Biochemist: The target is a cupin type-2 domain-containing protein, possibly just one domain of it: MCAGLAACPPRTGYLACHRHTQAEIYYITAGSGVVVIDGTEHVVSKGAVVFIPGDAEHGVRNEGEESLEWFYVFPTAGFGDVVYRFSRETKL

The starting nanobody, numbered sequentially like the target, is: QVQLVESGGGLVQAGGSLRLSCAASGRTDRVYAYGWFRQAPGKEREFVAAIRVSGGSTYYADSVKGRFTISRDNAKNTVYLQMNSLKPEDTAVYYCAAGWGYGDPGGFGEHAFYWGQGTQVTVSS

Computed backbone of the complex, before any changes:
Amino acid sequence: MCAGLAACPPRTGYLACHRHTQAEIYYITAGSGVVVIDGTEHVVSKGAVVFIPGDAEHGVRNEGEESLEWFYVFPTAGFGDVVYRFSRETKL
Amino acid sequence: QVQLVESGGGLVQAGGSLRLSCAASGRTDRVYAYGWFRQAPGKEREFVAAIRVSGGSTYYADSVKGRFTISRDNAKNTVYLQMNSLKPEDTAVYYCAAGWGYGDPGGFGEHAFYWGQGTQVTVSS
Repeated sequence: MCAGLAACPPRTGYLACHRHTQAEIYYITAGSGVVVIDGTEHVVSKGAVVFIPGDAEHGVRNEGEESLEWFYVFPTAGFGDVVYRFSRETKL
Repeated sequence: QVQLVESGGGLVQAGGSLRLSCAASGRTDRVYAYGWFRQAPGKEREFVAAIRVSGGSTYYADSVKGRFTISRDNAKNTVYLQMNSLKPEDTAVYYCAAGWGYGDPGGFGEHAFYWGQGTQVTVSS
């Protein structure tokens, strides 16, 4: 397993839509915002658990006043196998 | 907010070298890592390299290992990508990105919340 802590900035922050073959879990640790999975918007807040299926296009949007923060985890031993592919159109 | 401005792109012969620069300004005190992505015509944007601000650890995509070097000048708040032994397949728009949060530089794609406008690199055969 490999993991990290992402922090999406307030007001206009976003993580551009991308995909990778590995499934991923987000655990929202602070703030609230929107996680987009295959074009579907999911409102999230602290305590939310988000499962992202393998190869699903996903991104994050934060229009709020606080940082949106989450713990993420991959099922791989490291990031060496994770190939990030961002959409040619990365609008959220 | 963070602003990123890339420079140093251009036309270069295969086997040549080019150095890209990315000047960061604004609220850079919260940035934990910087990185480079590239997008070739008709392809998805892909990760190239990342460097952590603290400790300077780096991570490279397999396609560029041994040829590209990411580095940072803390005093100038500038990130560099030294590209050696360039190949036609390295032709792309290169984007600088800045990351928030905390993690391994290999996971930089989870953290890239600020982007530059891109600089074109063209490698002729």

Structural biologist: Every structure and binding effect here is a prediction, a presumably reasonable guess rather than a measurement.

Biochemist: Is the binder replacement E110R favourable?

Structural biologist: No, it is predicted to be strongly unfavourable. In CDR3, E110 rests against target Y72, F74 and Y84 and hydrogen-bonds to Y84. Arginine might seem a better neighbour for the target's acidic E24, but the variant cannot be placed reliably. Glutamate's fit among the aromatics may outweigh the repulsion.

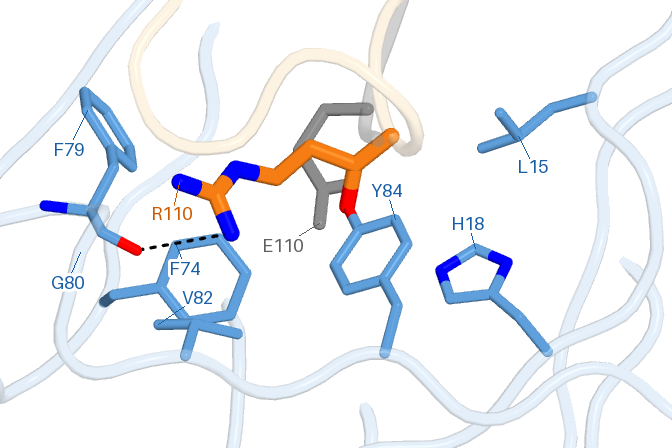
E110R near target F74 and Y84, with the old side chain gray, the new one orange and target residues blue. Throughout, dashed lines are the polar contacts of just the one model drawn; only those that persist from model to model count as bonds in the text.

Biochemist: Y59L/G109L: keep, cut or indifferent?

Structural biologist: Cut; predicted binding worsens greatly. Y59, in CDR2, hydrogen-bonds to the backbone of target G80, while G109, in CDR3, grazes target L15, Y84 and F86. Leucine lacks tyrosine's hydroxyl and is much bulkier than glycine. No dependable complex emerges, and either replacement could be responsible.

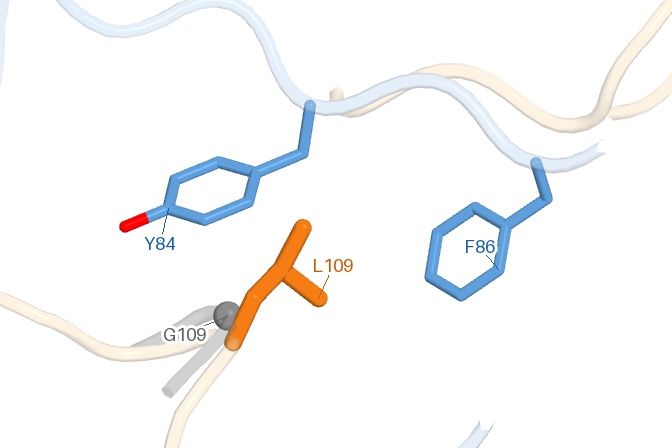
G109L beside target Y84 and F86.

Biochemist: Does G106S/E110L improve or spoil binding?

Structural biologist: It is expected to spoil it badly, leaving the binding mode uncertain. G106, in CDR3, only brushes target F79 and Y84. Leucine at 110 removes the like charge near target E24, but also the side chain's hydrogen-bonding ability. Serine may separately constrain the loop.

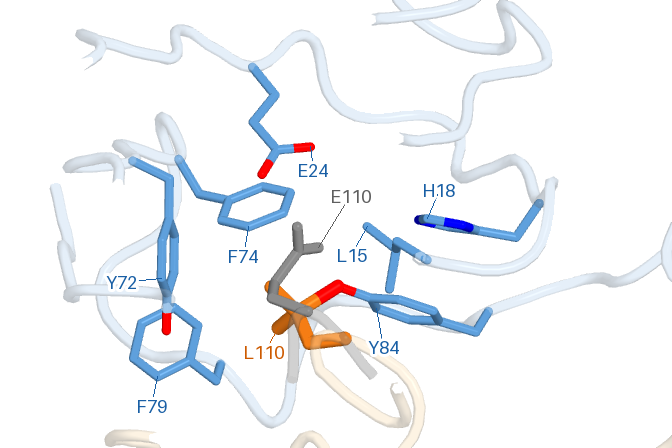
E110L among target E24, Y72, F74 and Y84.

Biochemist: Would G109R be a favourable change?

Structural biologist: No, the prediction is far worse, with no trustworthy arrangement. Glycine's faint contacts here are with hydrophobic and aromatic target residues, which plausibly make poor surroundings for a long, charged side chain.

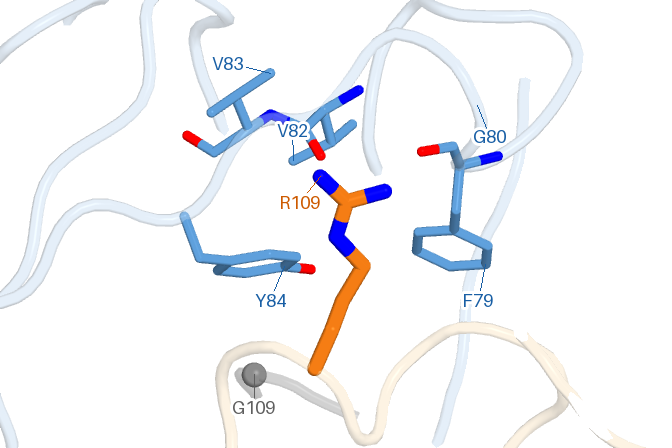
G109R laid onto the earlier design's pose, near target F79, V82 and Y84.

Biochemist: What is your call on D29S/G99I?

Structural biologist: Cut; modelled binding falls sharply and the complex becomes uncertain. Neither D29 in CDR1 nor G99 in CDR3 touches the target consistently, so contacts don't explain this. An altered loop shape is one possibility.

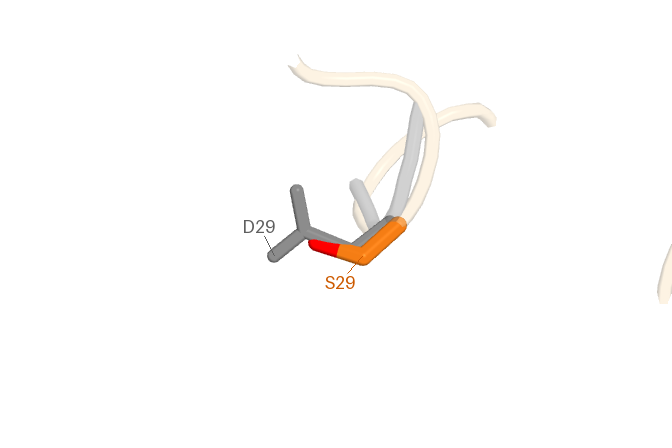
D29S laid onto the earlier design's pose, with no target residue close enough to draw.

Biochemist: Does G109F help or hurt?

Structural biologist: It hurts predicted binding severely. A ring might be expected to build on glycine's light contact with target Y84 and F86, yet no convincing placement results. Phenylalanine may simply be too large here.

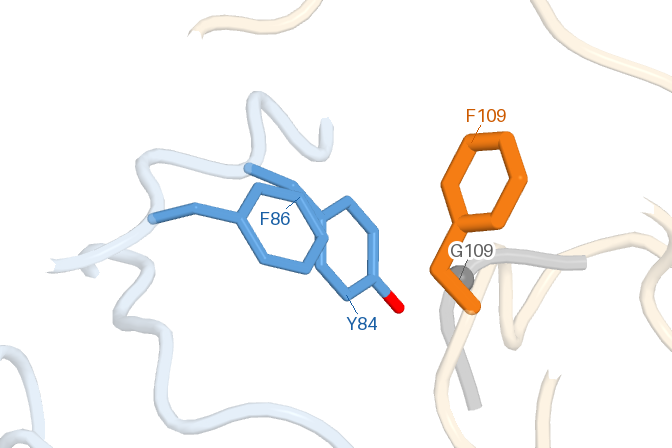
G109F next to target Y84 and F86.

Biochemist: Is G106F/F113N favourable?

Structural biologist: No, it is predicted to be unfavourable. F113, in CDR3, nestles against target A7, C8, P9, Y14, L15 and W70. Small, polar asparagine seems ill suited to that largely hydrophobic patch, though the added bulk at 106 could also matter. The new contacts cannot be trusted.

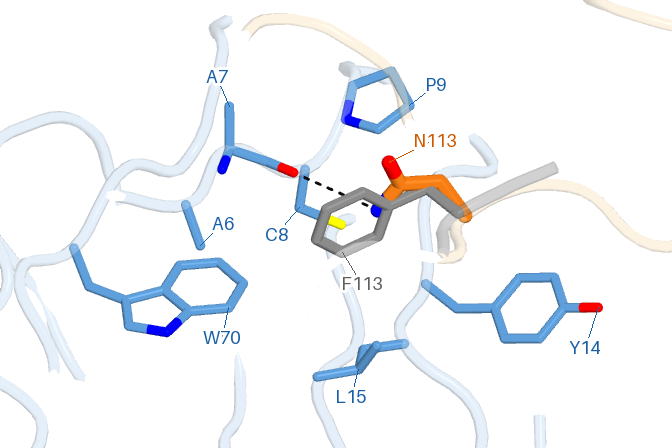
F113N amid target A7, P9, Y14, L15 and W70.

Biochemist: Keep or cut W100I/G109I?

Structural biologist: Keep; predicted binding improves, and this becomes the incumbent. In CDR3, W100 lies against target A7 and P9. Isoleucine gives up P9 but stays against A7 and forms a backbone-to-backbone hydrogen bond with it. I109 turns glycine's glancing contact into real packing with target Y84 and F86.

Elsewhere, binder R45 and Y95 meet target L92, and binder H111 hydrogen-bonds to the backbone of target L5, while Y59 loses its bond to G80. A compact hydrophobic group at 109 plausibly helps, but the two replacements share the credit.

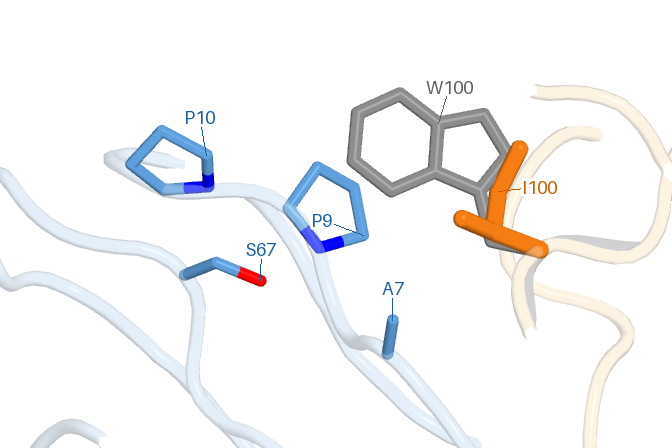
W100I near target A7 and P9.

Biochemist: From that incumbent, does I100V/F113H improve or spoil binding?

Structural biologist: It spoils it considerably in the prediction, and no reliable complex remains. Valine shortens the side chain against target A7. Histidine keeps a ring at 113, but a smaller, more polar one, which may serve the patch around target L15 and W70 poorly. Their effects cannot be separated.

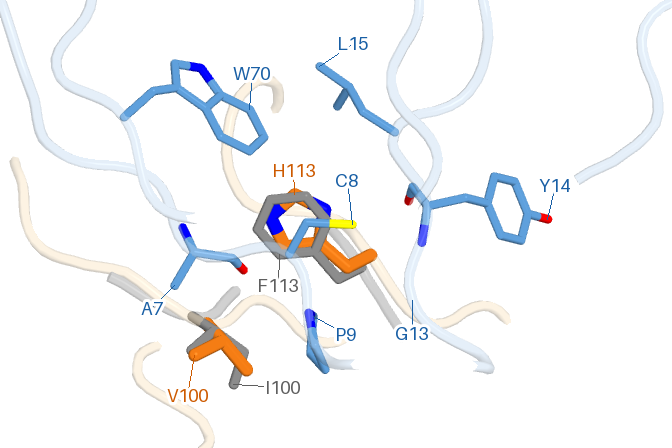
F113H and I100V near target A7, P9, L15 and W70.

Biochemist: Is Y59T/F113P a change for the better?

Structural biologist: No, it is computed to be much worse, with the binder's position unresolved. Y59 now only skims target F79 and G80, whereas F113 has extensive contacts. Proline removes that aromatic surface and restricts the backbone, making it a suspect, though threonine may contribute.

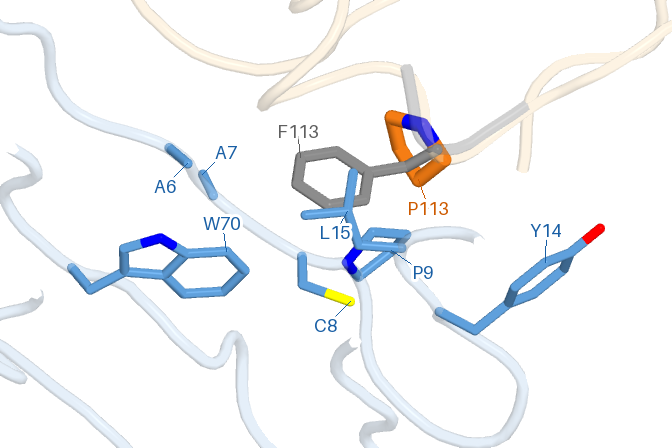
F113P laid onto the earlier design's pose, near target P9, Y14, L15 and W70.

Biochemist: Your verdict on G107D?

Structural biologist: Cut; expected binding drops steeply. G107, in CDR3, lightly touches target Y72 and F79, and the aspartate variant has no credible placement. The loop may need glycine's small size or flexibility, and those rings offer little to compensate a negative charge.

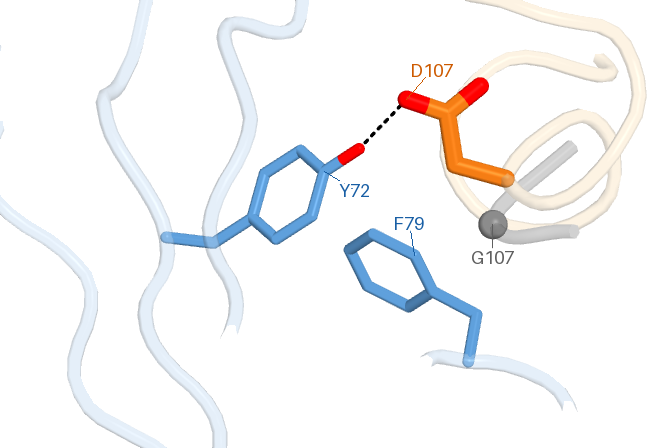
G107D beside target Y72 and F79.

Biochemist: What does G101L/I109M do to binding?

Structural biologist: It is predicted to spoil it badly, leaving the interface undefined. G101, in CDR3, brushes target L5 and A7, where leucine might crowd the strand. Methionine replaces the branched side chain against target Y84 and F86 with a longer, floppier one. Either could do the damage.

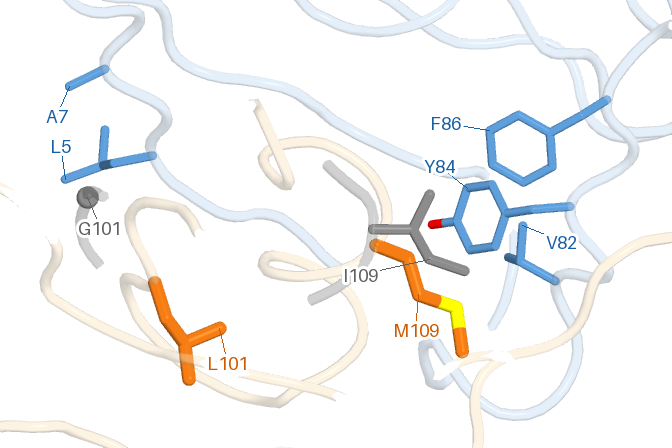
I109M and G101L near target L5, A7, Y84 and F86.

Biochemist: Is G101Q favourable on its own?

Structural biologist: No, strongly unfavourable in the prediction, again without a dependable complex. Binder I100 and Y102 both form backbone hydrogen bonds with the target strand carrying L5 and A7. The glycine between them may permit a close approach or backbone shape that larger residues disrupt.

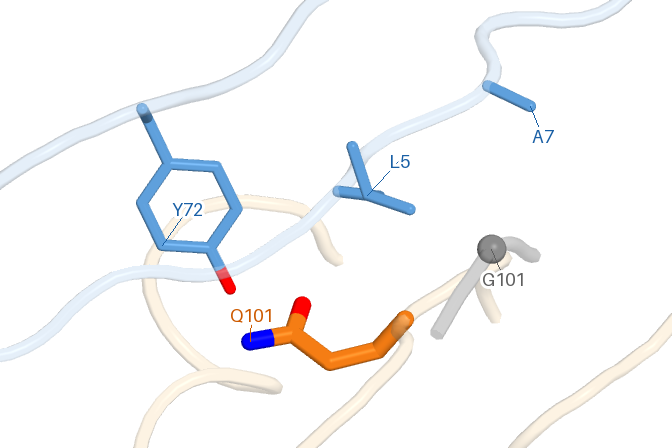
G101Q near target L5, A7 and Y72.

Biochemist: Y59R/G107A: keep, cut or indifferent?

Structural biologist: Cut; modelled binding is far poorer. R59 grazes target F79 and G80 much as tyrosine does, and A107 makes firmer contact with F79 than glycine. Binder E44 gains a salt bridge with target R19, but I100 loses its backbone bond to A7. Those exchanges don't readily explain so large a decline.

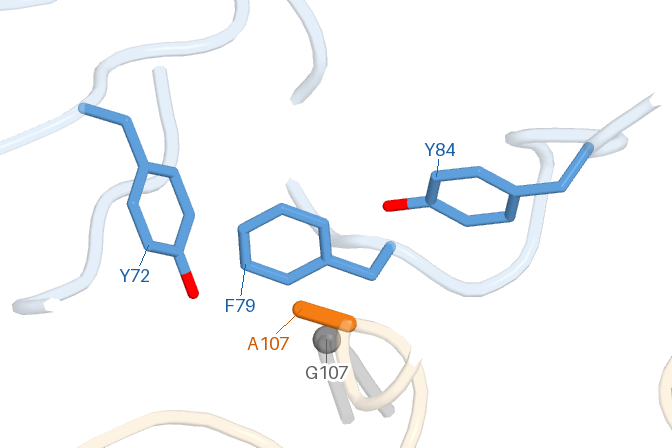
G107A among target Y72, F79 and Y84.

Biochemist: Does I109V improve or spoil binding?

Structural biologist: It improves predicted binding greatly and becomes the incumbent. Valine keeps isoleucine's contacts with target Y84 and F86 and adds H18. In the framework, G42 gains a backbone hydrogen bond to target R88, and E44 settles against S87, although I100's backbone bond to A7 disappears.

This step isolates one replacement. I infer that losing a methyl group lets the binder seat better while retaining a branched hydrophobic contact.

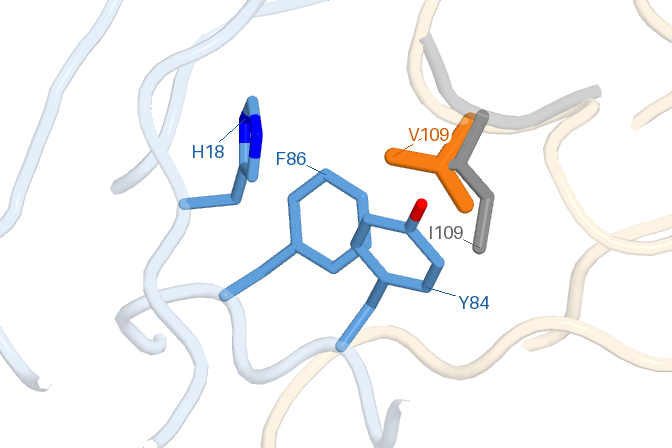
I109V among target H18, Y84 and F86.

Biochemist: On that background, is I100V/G106Y favourable?

Structural biologist: No, predicted binding is much weaker. Y106 lies against target F79 and G80, adding contact where glycine has little. However, V100 retains only a trace of isoleucine's contact with target A7, and binder E44 loses its salt bridge with R85. Those losses may outweigh the gain, but neither replacement is isolated.

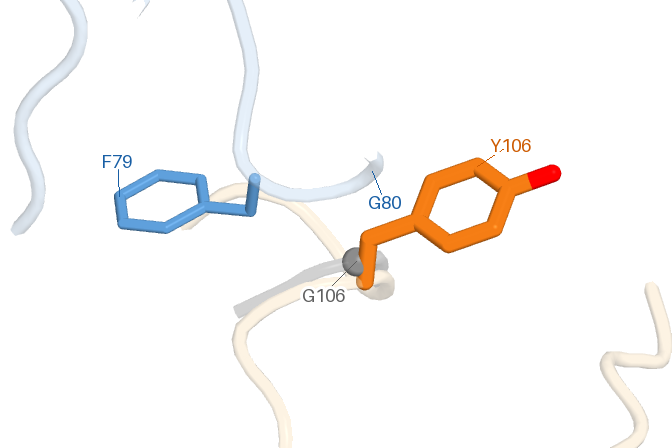
G106Y beside target F79 and G80.

Biochemist: What is the call on Y59T/V109I?

Structural biologist: Cut; computed binding worsens greatly and the placement becomes unreliable. Isoleucine undoes the valine gain near target H18, Y84 and F86. Yet the earlier incumbent forms a defined complex with I109 and differs only at 59, so threonine seems harmful too, despite tyrosine's slight contact with target F79 and G80.

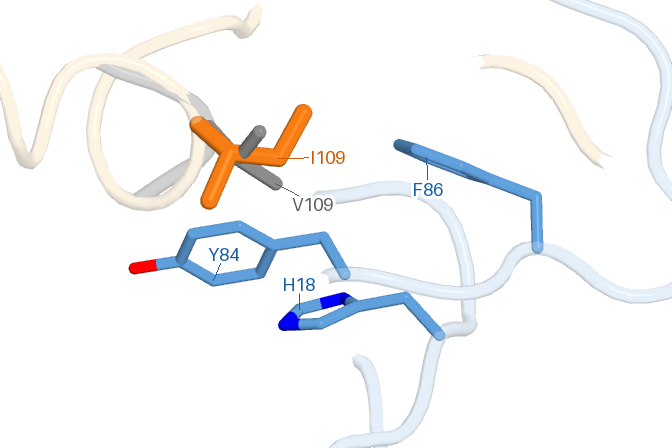
V109I near target H18, Y84 and F86.

Biochemist: Does I100L/V109F help or hurt?

Structural biologist: It is expected to hurt substantially. L100 reaches target P9 as well as A7, and F109 adds L15 and A16 to valine's partners. But binder Q39 loses its hydrogen bond to the backbone of R88, E44 leaves S87, and H111 leaves A6. Extra bulk may shift the binder off its other contacts, consistent with the earlier G109F result.

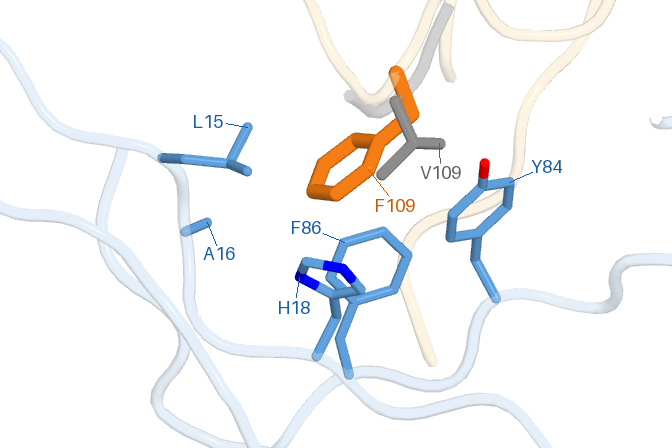
V109F among target L15, A16, H18, Y84 and F86.

Biochemist: Is Y59L alone favourable?

Structural biologist: No, it is predicted to be strongly unfavourable. Tyrosine's light touch on target F79 and G80 gives way to no consistent contact. Binder E44 also loses its salt bridge with R85, and F113 loses Y14. Tyrosine may help position the binder more than its direct contacts suggest.

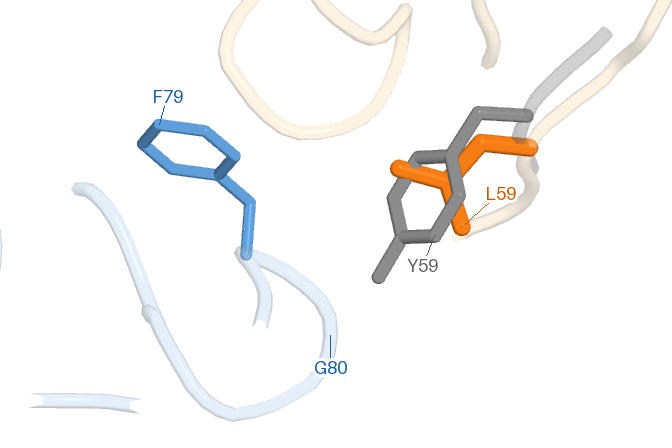
Y59L near target F79 and G80.

Biochemist: Which design comes out best overall?

Structural biologist: The one carrying W100I/G109V, with a confidently modelled interface and far better predicted binding than the start: QVQLVESGGGLVQAGGSLRLSCAASGRTDRVYAYGWFRQAPGKEREFVAAIRVSGGSTYYADSVKGRFTISRDNAKNTVYLQMNSLKPEDTAVYYCAAGIGYGDPGGFVEHAFYWGQGTQVTVSS

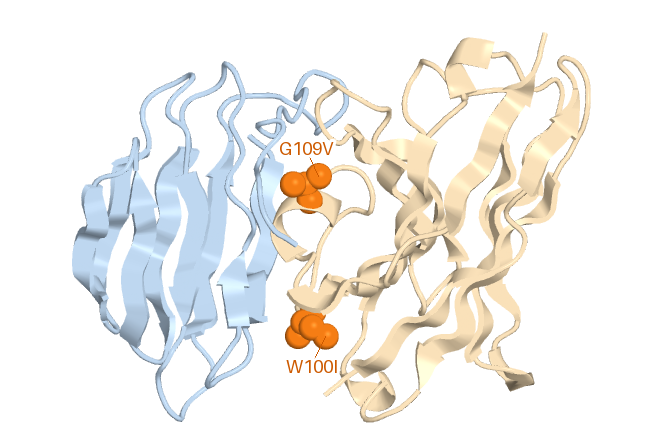
The whole final complex, with the target pale blue, the binder pale orange and side chains that differ from the start as orange spheres.

Biochemist: What does this target want from a binder?

Structural biologist: The predictions favour a CDR3 with a small, branched hydrophobic residue at 109, valine being the best tried, against target H18, Y84 and F86. They favour keeping E110 against Y72, F74 and Y84 despite nearby E24, and F113 in the patch around P9, Y14, L15 and W70, though replacements at 113 always come paired with another. I100, Y102 and H111 hold the target strand from L5 to A7; isoleucine's individual benefit remains unproven.

The framework supplies another contact surface. Binder F37, E44 and R45 meet target F86, E44 pairs its charge with R85, Q39 and G42 hydrogen-bond to R88, and R45, Y95 and W115 gather around L92.

The predictions argue against long, charged or aromatic side chains at 109, against replacing Y59, and against enlarging G101 or G107. The evidence for keeping G99 and G106 comes only from paired replacements. Added local contact is no guarantee of better predicted binding, especially when contacts elsewhere are lost.